The starting design is a 93-residue minibinder that lays two of its helices against an acylphosphatase from Parachlamydiales.

Target sequence: MEHSSQDVYEMHAIVKGEVQGVGFRALTRYQAQGLGLRGTVRNLSDGTVEIYAQGSKQRLEELIQKLKEEALPGQIEEASIEYFPIEQCHDDFRILH

Starting binder sequence: MFLTPKERRLKEALERFIGALDQIIADETVSEEKRENVRRLARSVKAAAKKKTPQEVARLMEKKHRAEKKPSELVAQLLKLFREAIEAEERRN

Folding the sequences together gives this model.
Amino acid sequence: MEHSSQDVYEMHAIVKGEVQGVGFRALTRYQAQGLGLRGTVRNLSDGTVEIYAQGSKQRLEELIQKLKEEALPGQIEEASIEYFPIEQCHDDFRILH
Amino acid sequence: MFLTPKERRLKEALERFIGALDQIIADETVSEEKRENVRRLARSVKAAAKKKTPQEVARLMEKKHRAEKKPSELVAQLLKLFREAIEAEERRN
């Protein structure tokens, strides 16, 4: 018998668009906190935003869906997303600088 | 004076919202105009929260925003997120 229902994942997302200087990191943290997710969000020097989020895959997918739904039209141009199984989560969700 | 679990979750949602506002206000990558708009919102939210429930705060801030002659898109985004968080907690029993 195989059990996989309680695996914890880390999502690595790079978000491109009008995402720096518009409060996007704070909005991401706000939404991640509401979902009980852990991780980090930071601006990258190329104008993108990098998200590492940790939790169940269902909750991670929900975070991405909520960010897309709440974005202004055209604000998010692309998002690259990868999932990795992990053994440990961070303690909280932080904005990094 | 103890809060029910629902009342506590609603208060926590309001506190998270205030935290998000404060983070934007402190974010130097955000333009001064946008920060000032959020600062004004944060002052109103904090003042209203002294005497109103989180649900009443959400409704009042949206009413004030709709009355603005030059509405901020960032404030509109923030208020939509807050309203949705409040509505989600109200639907839980």

Every structure and outcome here is computed, and none has been confirmed by experiment.

On binder helix 1, R16, F17 and A20 gather around target Y30, with R16 also reaching target Q33. Binder Q23 hydrogen-bonds to target R29, and binder I24 rests against target G23 and A26. In the following loop, binder D27 forms a salt bridge with target R25, and binder V30 meets target G21. Binder helix 4 sets E73, Q77, L78, K80, L81 and E84 along a surface made of target L27, Y30, E70 and L72. Each step mutates the best design so far, and mutations always name binder residues.

Binder E84 sits close to target E70. Does E84→L leave the binder binding better or worse than the starting design?

Better, by prediction, and the mutation is carried forward. The leucine lies against target E70, and the likely benefit is that two negative charges no longer face each other. Elsewhere, binder Q23 gains contact with target I95 and binder L81 with target A71, while hydrogen bonds to target R29 and the E70 backbone are lost.

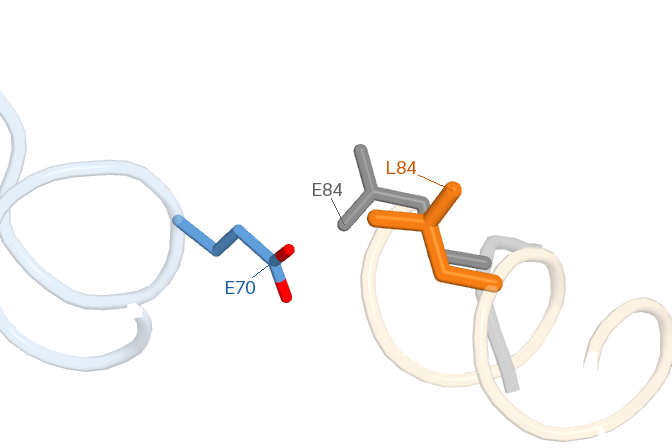
E84→L beside target E70, with the old side chain in gray, the new one in orange and the target in blue. Here and below, any dashes link polar atoms that lie close in one sampled model; the text follows the consensus of the predictions, so the two can differ.

Binder V30 now brushes the target loop of G21, V22 and G23. With V30→Y, would you expect a stronger or weaker binder?

Much weaker, in the prediction. The variant cannot be placed on the target with confidence, so its contacts are unknown. A tyrosine ring may be too bulky to fit beside this loop.

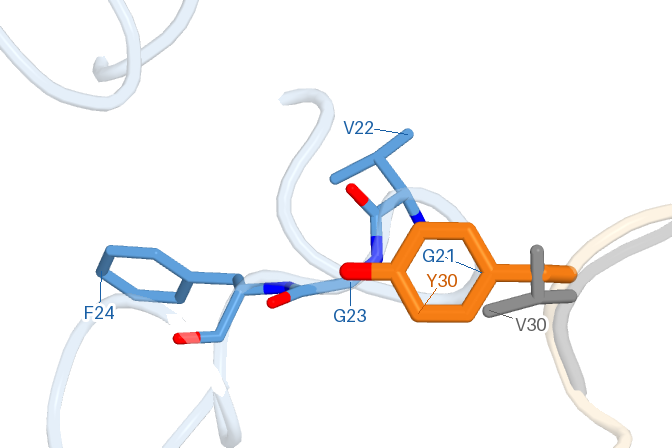
V30→Y laid onto the earlier design's pose, near target G21, V22, G23 and F24.

Binder V30 skims that same loop, and binder L84 lies against target E70. Does V30→I + L84→R strengthen binding?

No, predicted binding gets weaker. The isoleucine contacts target G21 and the arginine forms a salt bridge with target E70, while binder L81 trades target A71 for Y30. Neither mutation can be blamed alone, but a new salt bridge evidently does not guarantee a better design.

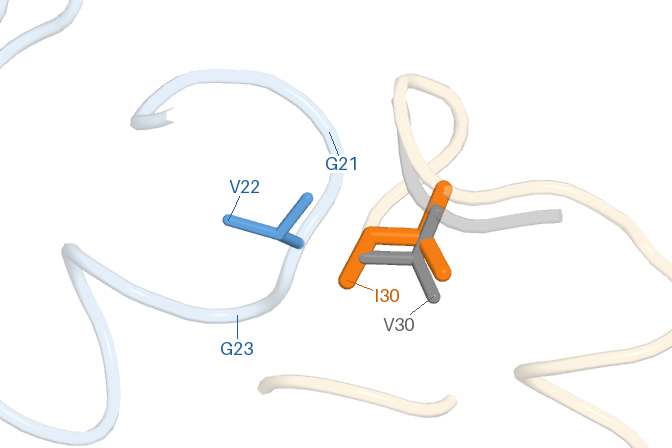
V30→I beside target G21, V22 and G23.

Binder F17 rests against target Y30. Two colleagues disagree over how F17→Y compares with the best design so far; what is your opinion?

It is predicted to bind more poorly. The tyrosine still meets target Y30, and the hydrogen bonds to target R29 and the E70 backbone return, but binder L81 and L84 lose their contacts with target A71 and E70, respectively. Accommodating the added hydroxyl may shift how helix 4 sits.

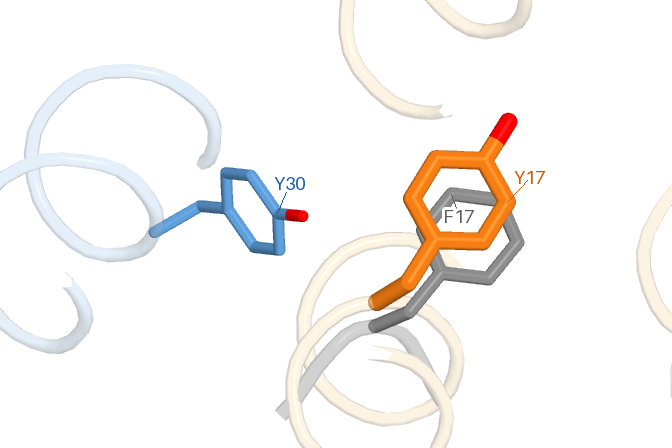
F17→Y beside target Y30.

Binder Q77 hydrogen-bonds to the backbone of target A71. Gain, loss or no change from Q77→Y?

A large predicted loss. The tyrosine touches target L27, E70, A71 and L72, but the hydrogen bond disappears and binder L81 parts from target A71. The ring may wedge itself in at the expense of better-fitting interactions.

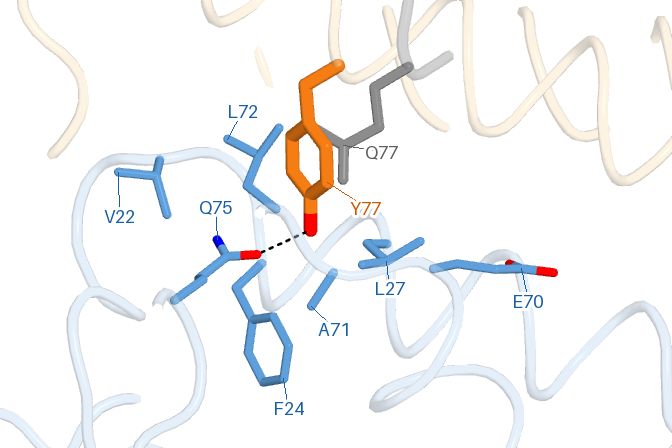
Q77→Y among target residues including L27, E70, A71 and L72.

Binder D27 pairs with target R25, and binder L84 contacts target E70. Would D27→Q + L84→P count as an affinity-maturing change?

No, computed affinity erodes sharply, and no reliable bound arrangement emerges. Glutamine lacks the charge for a salt bridge, while proline lacks the backbone hydrogen that a helix uses for its own bonding. Either or both could be responsible.

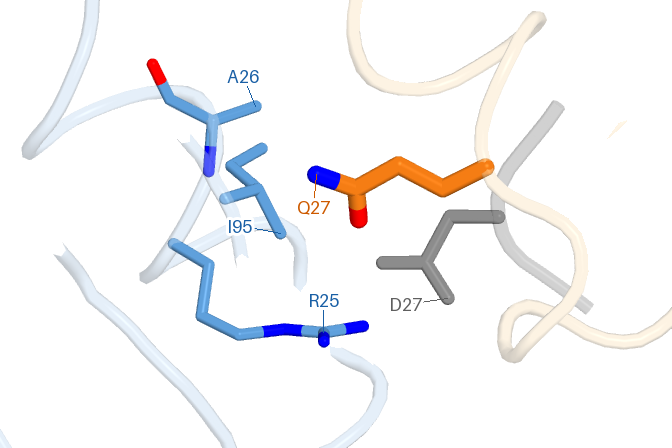
D27→Q beside target R25, A26 and I95.

Binder A20 touches target Y30. Does A20→M leave binding better or worse than in the best design so far?

Better, as modelled, and it is kept alongside E84→L. Methionine holds on to target Y30 and also reaches target A26 and L27. Its long, flexible, nonpolar side chain probably fills space that alanine leaves empty against the target helix.

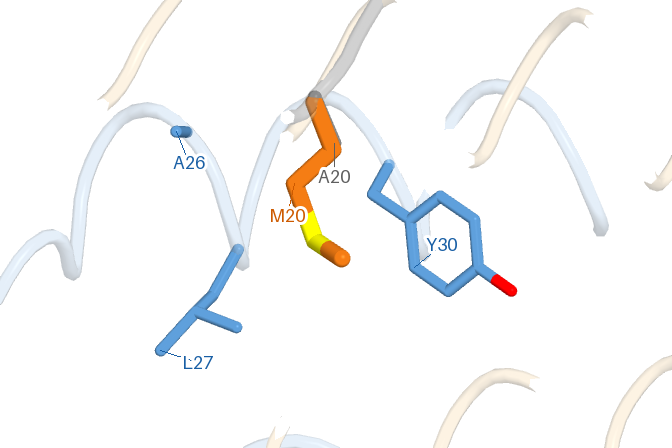
A20→M beside target A26, L27 and Y30.

Binder F17 also leans on target Y30. If F17→L were made, would you call the result a stronger or weaker binder?

Far weaker, according to the prediction. Leucine only grazes target Y30, and binder L84 loses target E70, although binder I24 gains target G23. Together with the tyrosine result, this suggests that the position suits a flat aromatic ring without a polar tip.

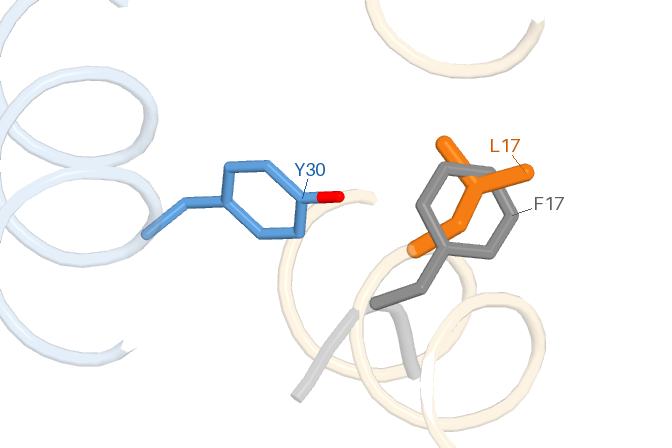
F17→L beside target Y30.

Binder V30 lightly touches target G21, V22 and G23, and binder F82 just reaches target Y30. Does V30→T + F82→Q strengthen binding?

No, modelled binding gets much weaker. Threonine meets target G21, but the glutamine makes no lasting target contact. Binder R16 loses target Q33 and G34, and binder M20 loses target L27, though binder Q23 regains target R29. Removing the phenylalanine could loosen the binder's own core, but this step cannot separate the two mutations.

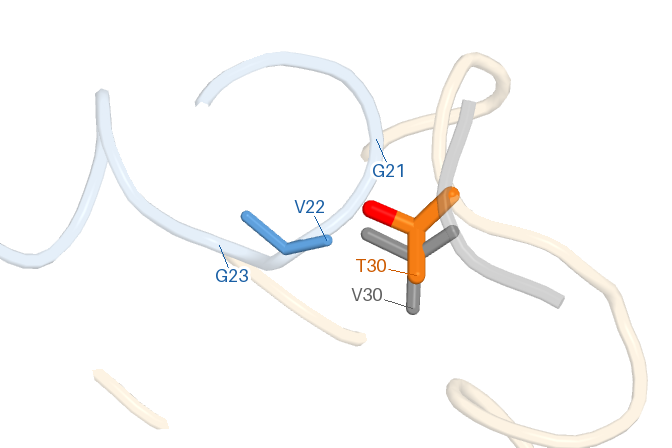
V30→T beside target G21, V22 and G23.

Binder I24 sits against target A26. A colleague asks whether the I24→E variant binds more tightly or more poorly; what would you say?

Far more poorly, by prediction, with no trustworthy placement on the target. A plausible reason is that glutamate must shed water to approach the alanine's methyl group, which offers its charge nothing in return.

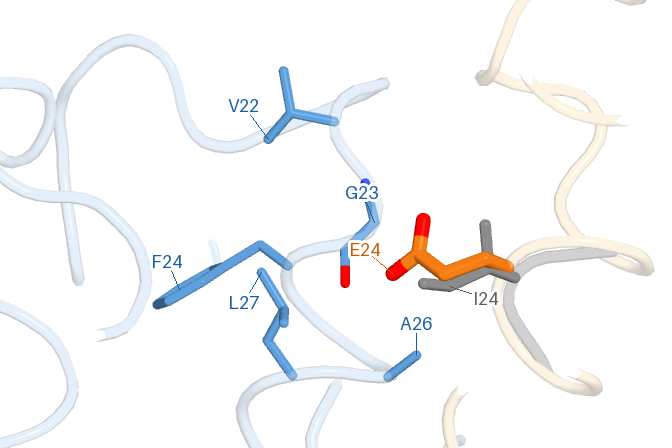
I24→E laid onto the earlier design's pose, near target V22, G23, F24, A26 and L27.

Binder T29 makes glancing contact with target G21, R25 and N43, as binder L78 does with target L27. Gain, loss or no change from T29→V + L78→A?

A large computed loss. Valine settles against target G21, and alanine still grazes target L27. Helix 4 gains contacts with target V22, L27 and L72, while binder R16 loses target G34. These contacts do not explain so large a drop, and neither mutation is tested alone.

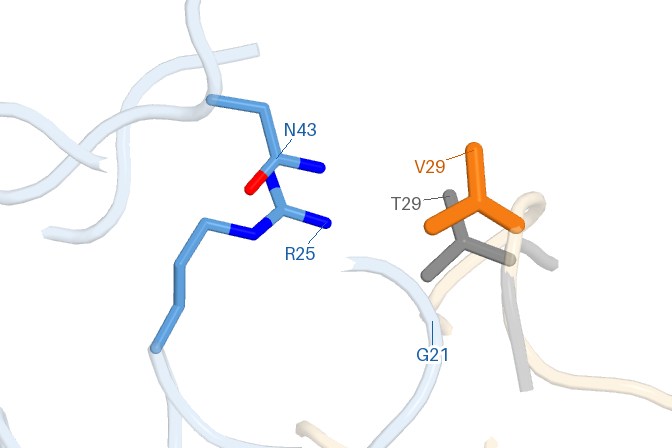
T29→V beside target G21, R25 and N43.

Binder A85 lies at the edge of target Y30. Would A85→R mature affinity?

No, predicted affinity erodes. Arginine only skims target Y30, Q31 and G34, and binder R16, M20 and L84 lose their contacts with target G34, L27 and E70, respectively. The long, charged side chain seems to disturb its neighbors without finding a partner of its own.

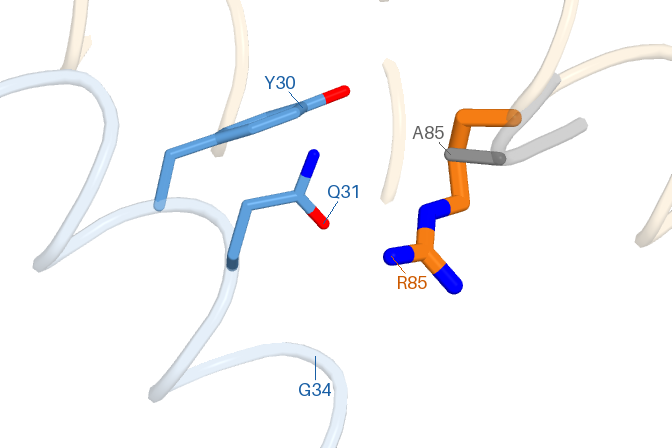
A85→R beside target Y30, Q31 and G34.

Binder Q23 contacts target A26 and I95, while binder A58, on helix 3, has no consistent target contact. Does Q23→D + A58→Q leave binding better or worse?

Better, in the prediction, and both mutations are carried forward. Aspartate keeps the contacts with target A26 and I95 and adds a salt bridge to target R29, while binder Q58 stays off the interface. The new charge pair is a plausible explanation, but without the single mutants the gain belongs to the two together.

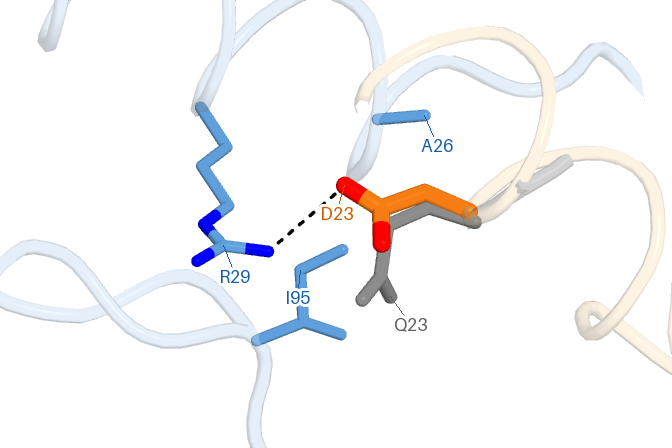
Q23→D beside target A26, R29 and I95.

Binder M20 spans target A26, L27 and Y30, and binder A85 brushes target Y30. Would M20→S + A85→L give a stronger or weaker binder?

A much weaker one is predicted, and its position on the target is uncertain. Small, polar serine would presumably give up the nonpolar surface that methionine covers. Leucine might also crowd position 85, as arginine appears to, so the cause remains open.

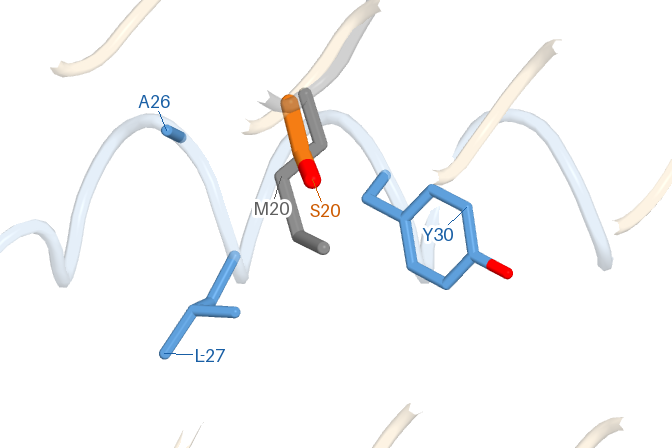
M20→S beside target A26, L27 and Y30.

Binder H65, on helix 3, makes no lasting contact with the target. Does H65→L strengthen binding?

No, predicted binding stays about the same, and the mutation is not kept. Leucine does not engage the target either, which probably explains why the swap matters so little.

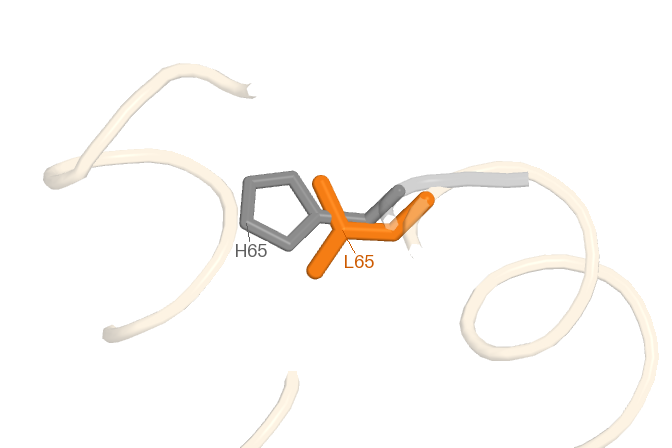
H65→L, with no target residue close enough to be drawn.

Binder I24 still rests on target A26. Your colleague would value an opinion on I24→R: how does it compare with the best design so far?

It is expected to bind far more poorly, and no dependable picture of the complex results. Since both a negative and a positive side chain fare badly here, the position probably needs to be nonpolar.

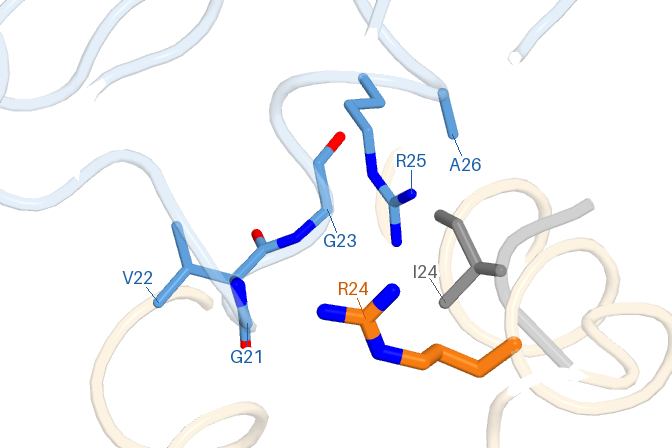
I24→R laid onto the earlier design's pose, near target G21, V22, G23, R25 and A26.

Binder L74 makes only faint contact with target V22. Gain, loss or no change from L74→A?

Essentially no predicted change, so the leucine stays. Alanine has no regular contact with the target, which suggests that the light touch on target V22 contributes little.

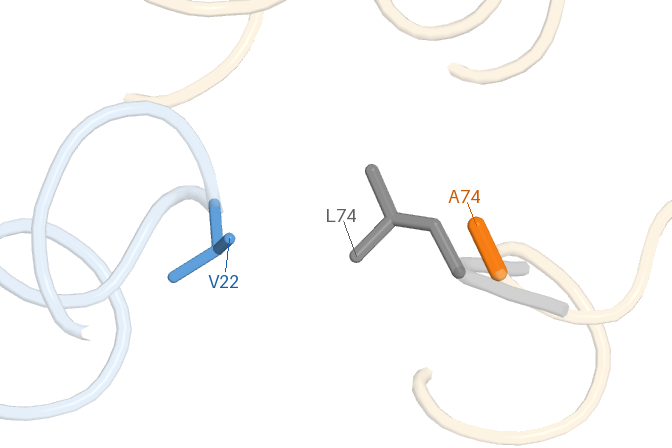
L74→A beside target V22.

Binder D23 pairs with target R29 and contacts target A26 and I95, while binder L74 grazes target V22. Would D23→Y + L74→N be an affinity-maturing change?

No, computed affinity falls steeply. Tyrosine loses the salt bridge and only brushes target A26, and asparagine finds no stable target contact. Binder L81 gains target L27, but binder L84 loses target E70. Because position 74 tolerates alanine, the loss of aspartate is the likelier cause, though asparagine is not tested alone.

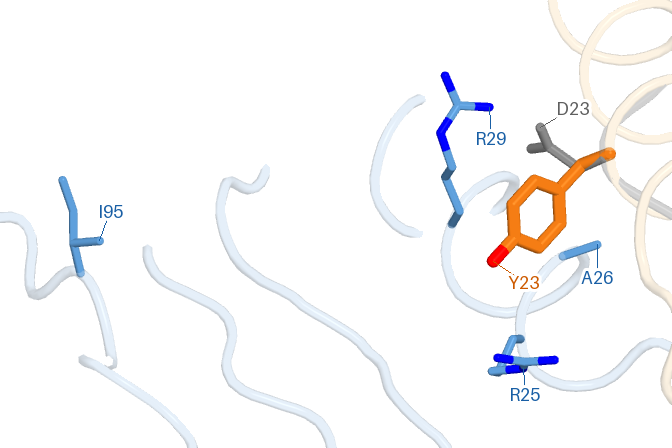
D23→Y beside target R25, A26, R29 and I95.

The best design overall carries A20→M + Q23→D + A58→Q + E84→L. It is predicted to bind far better than the starting design, and its interface is modelled with confidence.

Final binder sequence: MFLTPKERRLKEALERFIGMLDDIIADETVSEEKRENVRRLARSVKAAAKKKTPQEVQRLMEKKHRAEKKPSELVAQLLKLFRLAIEAEERRN

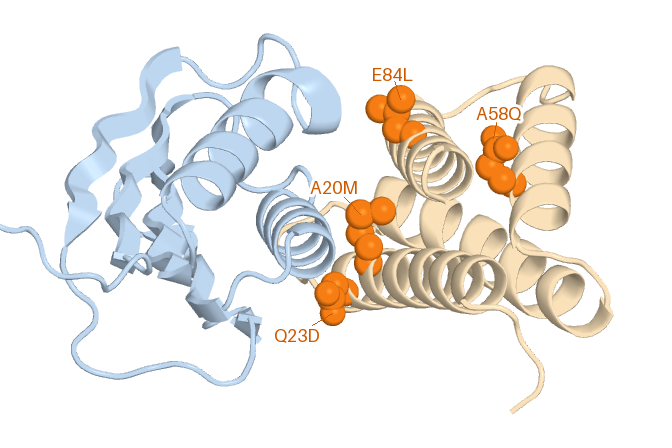
The whole final complex, with the target in pale blue, the binder in pale orange and the side chains that differ from the start as orange spheres.

Against this target, the predictions favor a binder whose helix 1 covers target A26, L27 and Y30 with nonpolar side chains. That means phenylalanine at binder position 17, a long hydrophobic residue such as methionine at 20, and a nonpolar one such as isoleucine at 24, with binder R16 lying across target Y30, Q33 and G34. Beside this patch, the favored design sets aspartates at binder positions 23 and 27 opposite target R29 and R25. On helix 4, binder L81 covers target E70 and A71, and leucine is preferred to glutamate at binder position 84. Binder positions 65 and 74 appear tolerant, judging by one substitution each.

The predictions disfavor a charge at binder position 24, leucine or tyrosine at 17, tyrosine at 30 or 77, and arginine at 85. Paired mutations also suggest, less firmly, avoiding proline in helix 4, the loss of either aspartate, and small or polar replacements for binder M20, L78 and F82. Added contacts are most promising when they leave the neighboring ones in place.